The site in question on Regulator of G-protein signaling 8 is a mostly helical surface where lysines, arginines and acidic residues lie among greasy side chains. A nanobody has to cover the oily parts while leaving the charges with partners or access to water. All structures and outcomes here are computed, and none has been tested in the lab.

Target: MKTRLGCLSKKSDSYSDFSEFLPPAHDTTARWLKLSTDEVVRWSESFDHLLSHKHGLAAFRTFLKSEFSDENIEFWMACEEYKKTKSSTKLVSKANKIYQEFLDIQAPREVNIDHRTREKTKQSLEDPSPTSLNEVQAKVYSLMERDSYPRFLRSKMYKDLVSRAHARGQRRSV

Starting nanobody: QVQLQESGGGLVQAGGSLRLSCAASGSIDDIITMGWYRQAPGKQREFVAISLGSYINYAGSVKGRFTISRDNAKNTVYLQMNSLEPEDTAVYYCNVMGAFYEYWGQGTQVTVSA

This is the structural model for those sequences.
């Protein structure tokens, strides 16, 4: 999708970067066909860039799911939703669900954290606040940054996305 | 909430073909990936094929025999399965993801007889 919404571009160019706006609900394929080299390459510049871009996050989740190793990214996302929760009742409910699903010993989707971290998190959840999961979330983020993220960058999926973006950029060069 | 309905499974002889469909309905916003997984009895669910925009990937065991395609106007993903082998016998599950959600279908049985 190409939109003239006053988006910023690098200086001297009149072209807009692809928007971070959500695409129309019915046209996700057209959006992916228009991914630029800059967007896909930016994912390799930092893990934050990958996770903050909706197509990057979706690609990363898909890669990990195909390897049955998506528990950490799904936990991280649940923590992002948790910290945005405004209702005290929903905070308690979400905290309990997250603990049971990801953090308890032998949880169905147990993330790889040490006993001290698990106990410290359990204690912080006795009186939940929006920040109660921040420390364990940061530890799981670090695990992914050291392991899952480099694996994604070496994956066929990411390499194909880069190659397609480069081929499209070359076709559009004058 | 998104609901997924798989169809097209059934019984087929080895060497035969089937085409699976998965239609997504409900509050459909920003579906980014659609894919197929399968689970044989007593085994873990395994990846079969994924479509992420125009990016397509397959499990090695089905590459060259299976083809994934999408009709985004209908929010439907297909799996054309050719040259079926008894090892392809499984319940096949549709999966859809957006940035912040994931949904699974209830599954459709595929049985390949020798």
């Amino acid at each position: 999708m190409k939109t003239r919404l006053g988006c910023l571009s690098k200086k001297s160019d009149s072209y807009s970067d692809f928007s971070e706006f959500l695409p129309p609900a019915h046209d996700t394929t057209a959006r992916w066909l228009k991914l630029s080299t800059d967007e896909v390459v930016r994912w390799s510049e930092s893990f934050d860039h990958l996770l903050s871009h909706k197509h990057g996050l979706a690609a990363f989740r898909t890669f990990l799911k195909s390897e049955f190793s998506d528990e950490n990214i799904e936990f991280w996302m649940a923590c992002e939703e948790y910290k945005k929760t405004k209702s005290s009742t929903k905070l308690v409910s979400k905290a309990n669900k997250i603990y049971q699903e990801f953090l308890d010993i032998q949880a169905p989707r147990e993330v790889n954290i040490d006993h001290r971290t698990r106990e410290k998190t359990k204690q912080s959840l006795e009186d939940p606040s929006p920040t109660s999961l921040n420390e364990v979330q940061a530890k799981v983020y670090s695990l992914m940054e050291r392991d899952s993220y480099p694996r994604f960058l070496r994956s066929k999926m990411y390499k194909d996305l880069v190659s397609r973006a480069h081929a499209r950029g070359q076709r559009r060069s004058v | 909430q998104v609901q997924l309905q798989e169809s097209g499974g059934g019984l087929v002889q080895a060497g035969g073909s089937l085409r699976l469909s998965c239609a997504a309905s409900g509050s459909i916003d920003d579906i980014i990936t659609m894919g197929w997984y399968r689970q044989a009895p007593g085994k873990q669910r395994e990846f079969v094929a994924i479509s992420l925009g125009s990016y397509i990937n397959y499990a090695g065991s089905v590459k060259g025999r299976f083809t994934i395609s999408r009709d985004n106007a209908k929010n439907t993903v297909y799996l054309q399965m050719n040259s079926l082998e008894p090892e392809d016998t499984a319940v096949y599950y549709c999966n859809v993801m957006g940035a912040f959600y994931e949904y699974w279908g209830q599954g459709t049985q595929v049985t390949v007889s020798a």

Numbering is sequential along each chain, with no antibody scheme. Every mutation is made in the binder, on the best design so far, called the template.

## Leucine at 97

What does p.Met97Leu do in CDR3? The modelled interaction is essentially unchanged, so the template stays. Methionine rests against the target's Arg61 and Thr62, leucine only against Arg61. The binder shifts, losing its salt bridge to Lys54 but reaching Phe68 and Arg164, which may compensate.

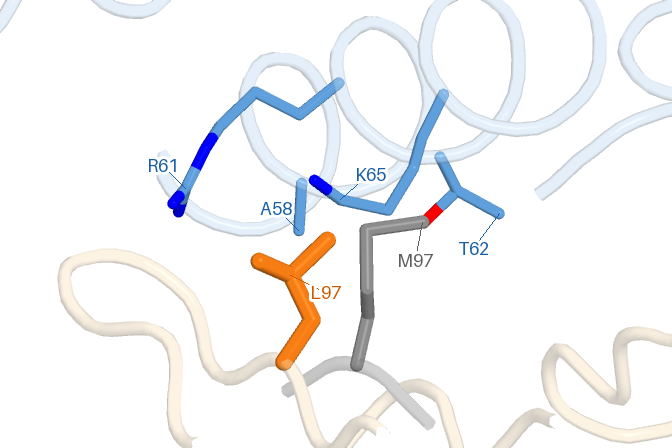
p.Met97Leu near target Arg61 and Thr62, with the old side chain gray, the new one orange and target residues blue. Only one of the repeated predictions is pictured each time, with dashes for its possible hydrogen bonds; the text goes by what most predictions agree on, which may be fewer bonds.

## Leucine at 55

How does p.Tyr55Leu fare in CDR2? It is expected to be a weaker binder. The tyrosine lies against the target's Met157, Asp160 and Leu161, perhaps a good match for a broad ring with a polar tip. The leucine variant has no reliable pose.

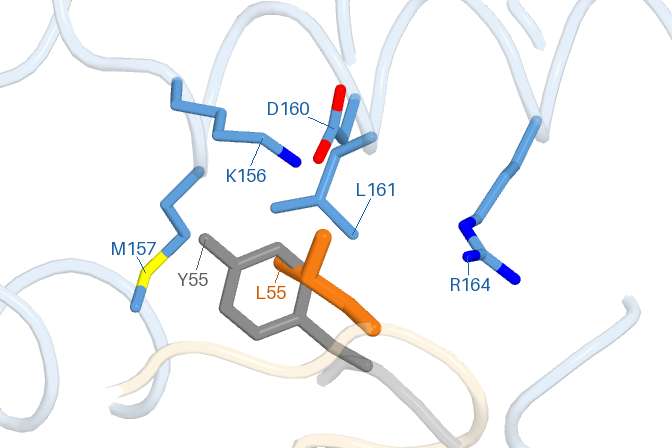
p.Tyr55Leu beside target Met157, Asp160 and Leu161.

## Tryptophan at 97

What about p.Met97Trp? The modelled interaction gets weaker, and the binder's placement becomes uncertain. Since methionine and leucine are both tolerated beside the target's Arg61, the rigid indole may be too bulky.

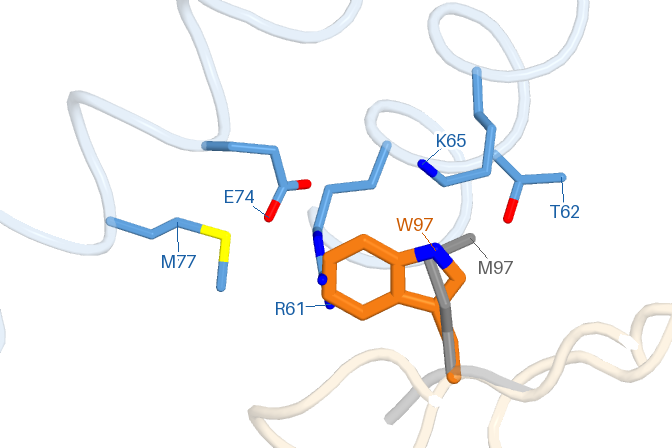
p.Met97Trp laid onto the earlier pose, near target Arg61, Thr62 and Lys65.

## Asparagine at 30

Does p.Asp30Asn matter in CDR1? Yes, this variant is expected to be a weaker binder. Aspartate forms a salt bridge with the target's Lys54. Asparagine has a similar shape without the charge, and yields no dependable pose.

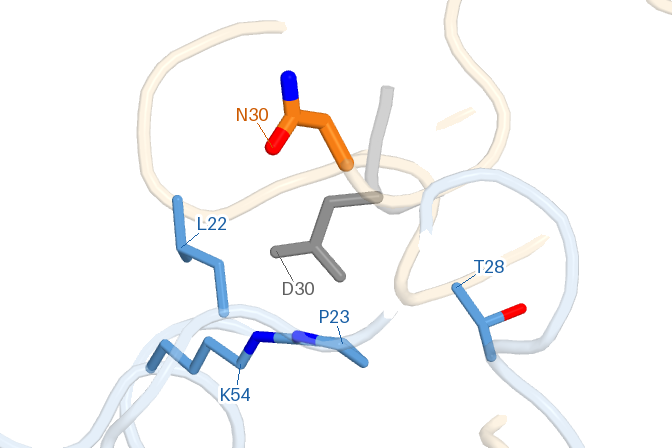
p.Asp30Asn laid onto the earlier pose, near target Thr28 and Lys54.

## Tyrosine at 100

What does p.Phe100Tyr bring to CDR3? The modelled interaction gets stronger, and this variant becomes the template. Phenylalanine touches the target's Leu57 and Met77, while tyrosine, in a shifted pose, keeps only Leu57. The contacts do not explain the gain.

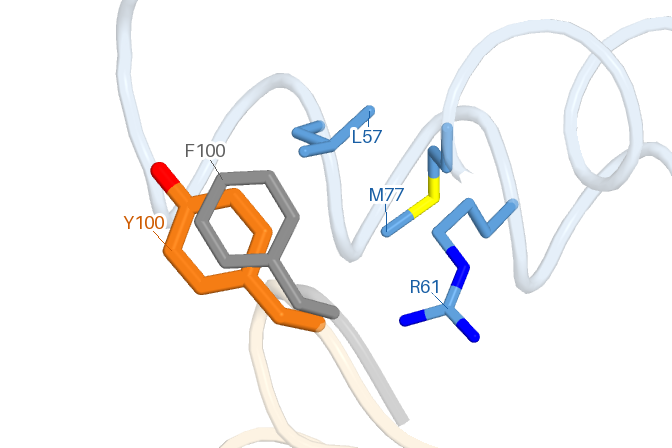
p.Phe100Tyr by target Leu57, Arg61 and Met77, with the old binder laid onto the new pose.

## Tyrosine at 102

How does CDR3 take p.Glu102Tyr? The result is expected to be a much weaker binder, with no trustworthy pose. Glutamate packs and forms a salt bridge with the target's Lys65. That pairing seems to outweigh any repulsion from the target's nearby Asp70 and Glu74.

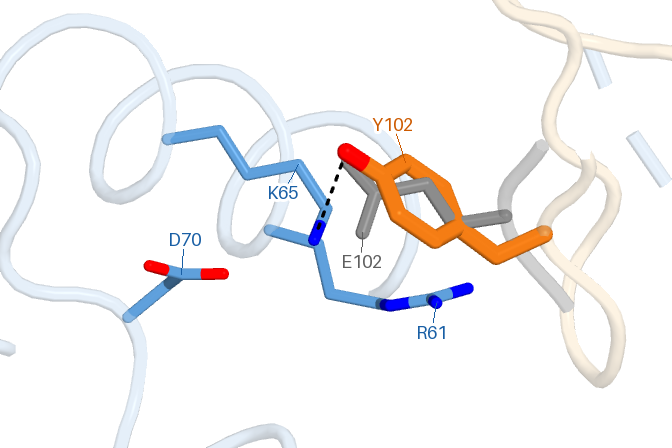
p.Glu102Tyr near target Arg61, Lys65 and Asp70.

## Phenylalanine at 30

What follows from p.Asp30Phe? The modelled interaction gets much weaker, and no clear pose emerges. In this template aspartate only grazes the target's Lys54, yet both neutral replacements have done worse, suggesting that the charge still counts.

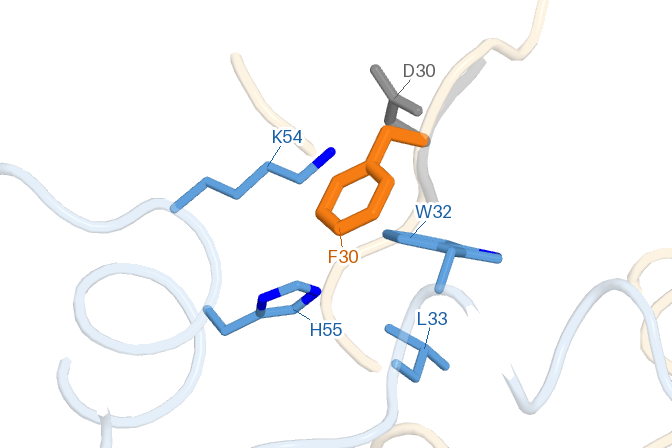
p.Asp30Phe laid onto the earlier pose, near target Trp32, Lys54 and His55.

## Arginine at 52

Does p.Leu52Arg suit CDR2? No, it is expected to be a far weaker binder and cannot be placed with confidence. Leucine sits against the target's Ala59, where a long, charged side chain is probably costly to bury.

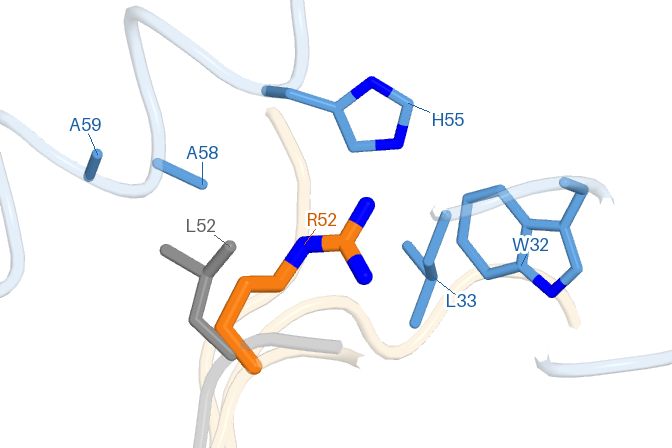
p.Leu52Arg laid onto the earlier pose, near target Trp32, Ala58 and Ala59.

## Leucine at 53

And p.Gly53Leu, next door? The modelled interaction gets stronger, making this the new template. Glycine merely brushes the target's Leu33, whereas leucine settles against Trp32, probably burying more greasy surface. As the pose moves, binder Asp30 and Leu52 meet target Lys54 and Met157 respectively, while binder Tyr55 leaves Asp160.

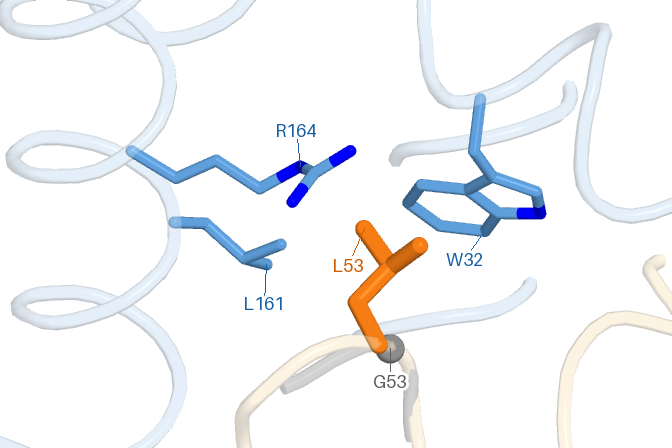
p.Gly53Leu by target Trp32, Leu161 and Arg164, with the old binder laid onto the new pose.

## Leucine at 100

What happens with p.Tyr100Leu? It is expected to be a weaker binder. Tyrosine packs against the target's Leu57, but leucine, in a shifted pose, only skims Lys10, Leu57, Arg61 and Met77. Greasiness alone seems insufficient.

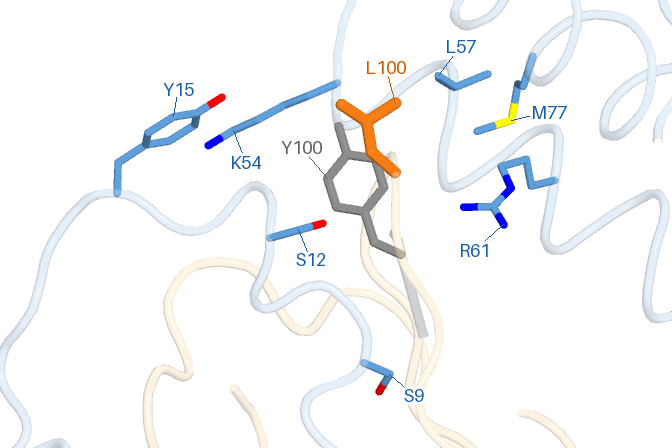
p.Tyr100Leu among target Leu57, Arg61 and Met77.

## Asparagine at 100

How does p.Tyr100Asn compare? The modelled interaction gets far weaker. Firm contact with the target's Leu57 fades to light touches on Leu57 and Met77, although binder Ile32 moves onto His55. A small amide is probably a poor partner for these hydrophobic residues.

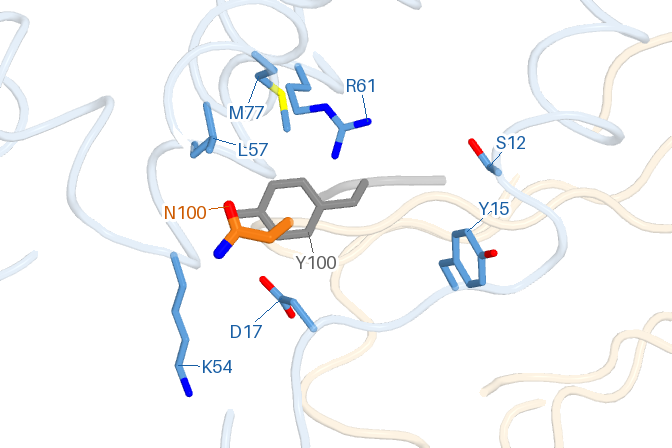
p.Tyr100Asn near target Leu57 and Met77.

## Isoleucine at 53

Does p.Leu53Ile make a difference? Predicted binding stays level, and the template keeps leucine. Isoleucine leans on the target's Arg164 instead of Trp32, and the shifted binder loses packing on Lys54 and Met157. Either branched side chain seems workable.

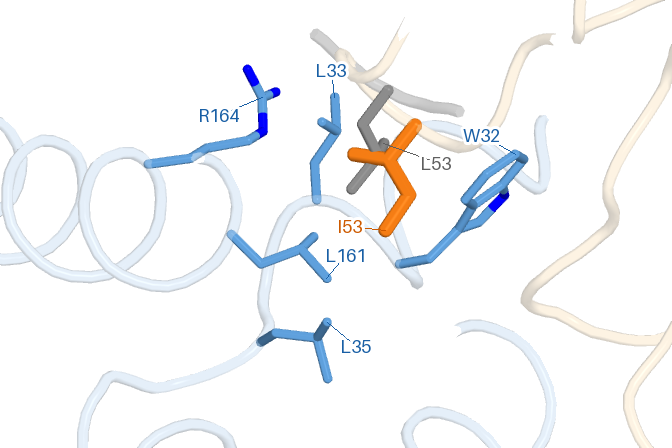
p.Leu53Ile near target Trp32 and Arg164.

## Valine at 29

What does p.Asp29Val change in CDR1? The modelled interaction is about as strong as before, so aspartate stays. It only grazes the target's Thr28, and valine finds no lasting partner. The pose shifts and binder Leu52 leaves Met157, at no evident cost.

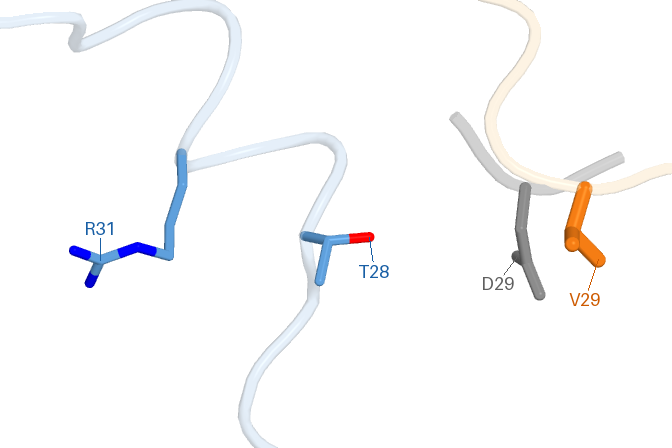
p.Asp29Val near target Thr28 and Arg31.

## Alanine at 100

Where does p.Tyr100Ala lead? To a variant expected to be a weaker binder. A methyl group appears too short to replace the ring on the target's Leu57, and it holds no steady contact. Binder Asp30 also slips off Lys54.

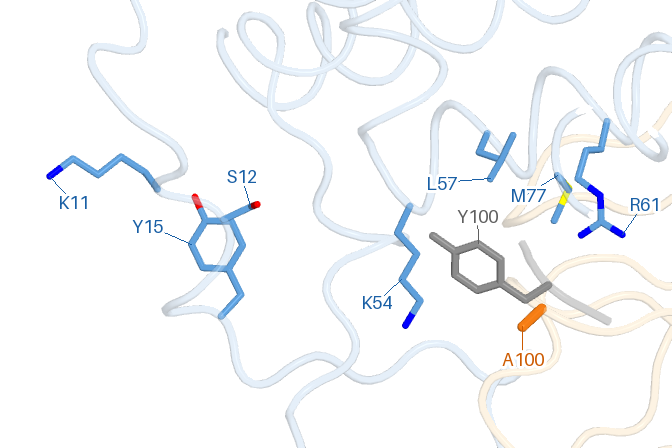
p.Tyr100Ala near target Leu57, Arg61 and Met77.

## Threonine at 100

And p.Tyr100Thr? The modelled interaction gets weaker. Threonine gives up the target's Leu57 and only brushes Arg61 and Met77 as the binder moves. It retains a hydroxyl, which apparently cannot stand in for the ring.

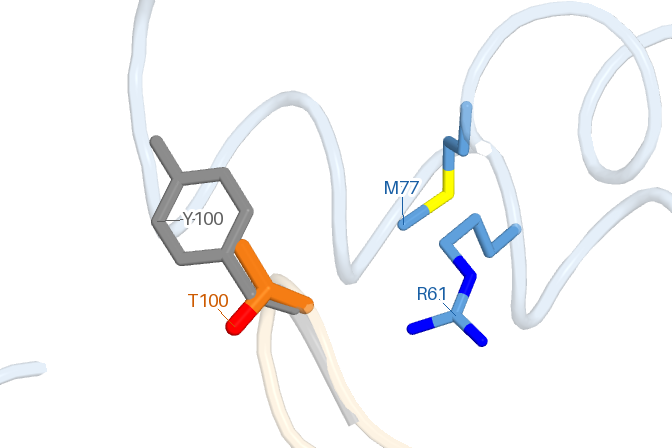
p.Tyr100Thr by target Arg61 and Met77, with the old binder laid onto the new pose.

## Proline at 99

How does CDR3 respond to p.Ala99Pro? Predicted binding holds steady, and alanine is retained. Both residues pack on the target's Lys54 and make a backbone hydrogen bond to Arg61, so the loop seems to accept proline. Binder Asp30 loses its packing on Lys54 as the pose shifts.

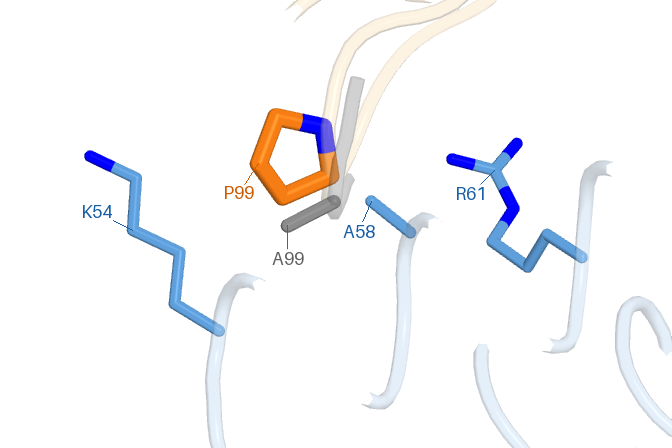
p.Ala99Pro by target Lys54, Ala58 and Arg61, with the old binder laid onto the new pose.

## Glycine at 101

What is the effect of p.Tyr101Gly in CDR3? It is expected to be a much weaker binder. Tyrosine's backbone hydrogen bond to the target's Arg61 vanishes, as does the one from binder Ala99. The shifted binder trades some packing on Thr62 and Lys65 for Ala58, Asp160 and Leu161. Glycine may leave the loop too flexible to hold Arg61.

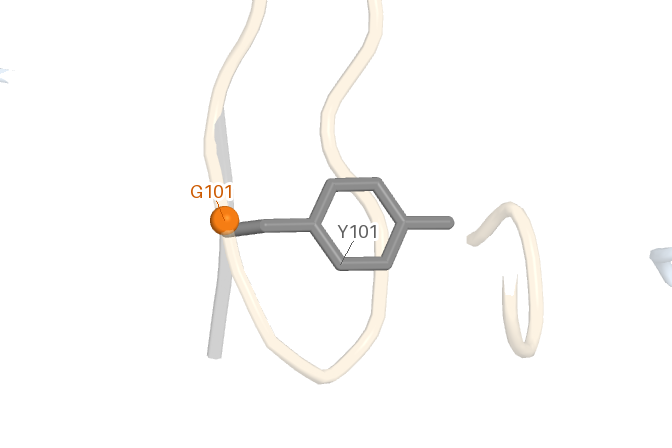
p.Tyr101Gly with the old binder laid onto the new pose and no target residue close enough to draw.

## Glycine at 54

What does p.Ser54Gly do in CDR2? The modelled interaction gets stronger, and the mutation is kept. Serine hardly reaches the target's Asp160, while glycine makes a backbone hydrogen bond to Arg164, perhaps because the loop turns more freely. Binder Ile32 and Leu53 now meet His55, and Tyr55 regains Asp160, though the binder gives up some packing on Trp32, Lys54 and Phe68.

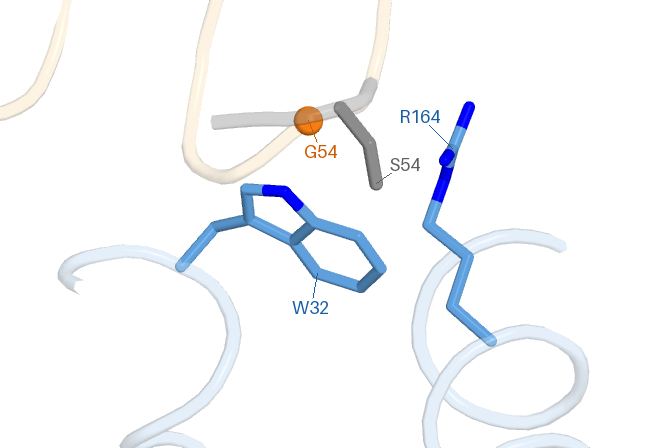
p.Ser54Gly by target Trp32 and Arg164, with the old binder laid onto the new pose.

## What the target wants

The best design carries p.Gly53Leu/p.Ser54Gly/p.Phe100Tyr. It is expected to be a much stronger binder than the start, with moderate confidence in the modelled interface.

Final nanobody: QVQLQESGGGLVQAGGSLRLSCAASGSIDDIITMGWYRQAPGKQREFVAISLLGYINYAGSVKGRFTISRDNAKNTVYLQMNSLEPEDTAVYYCNVMGAYYEYWGQGTQVTVSA

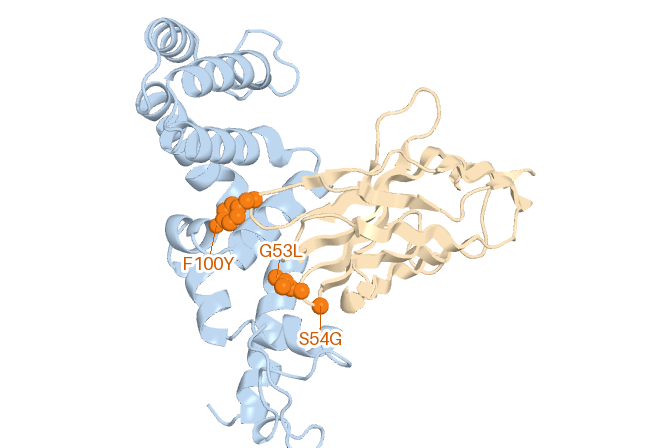
The final complex, with the target pale blue, the binder pale orange and side chains that differ from the start as orange spheres.

The predictions favor acidic partners for the target's basic residues: binder Asp30 for Arg31 and Lys54, and Glu102 for Lys65. They favor a CDR3 whose backbone holds target Arg61, with Tyr101 in place, methionine or leucine at 97, and an aromatic ring at 100, preferably tyrosine, against target Leu57 and Met77.

In CDR2 they favor leucine at 52, leucine or isoleucine at 53, glycine at 54 beside target Arg164, and tyrosine at 55 along target Lys156, Met157 and Asp160. Binder positions 29 and 99 look more forgiving. The predictions weigh against neutral residues at 30 or 102, arginine at 52, leucine at 55, tryptophan at 97, small or aliphatic side chains at 100, and glycine at 101.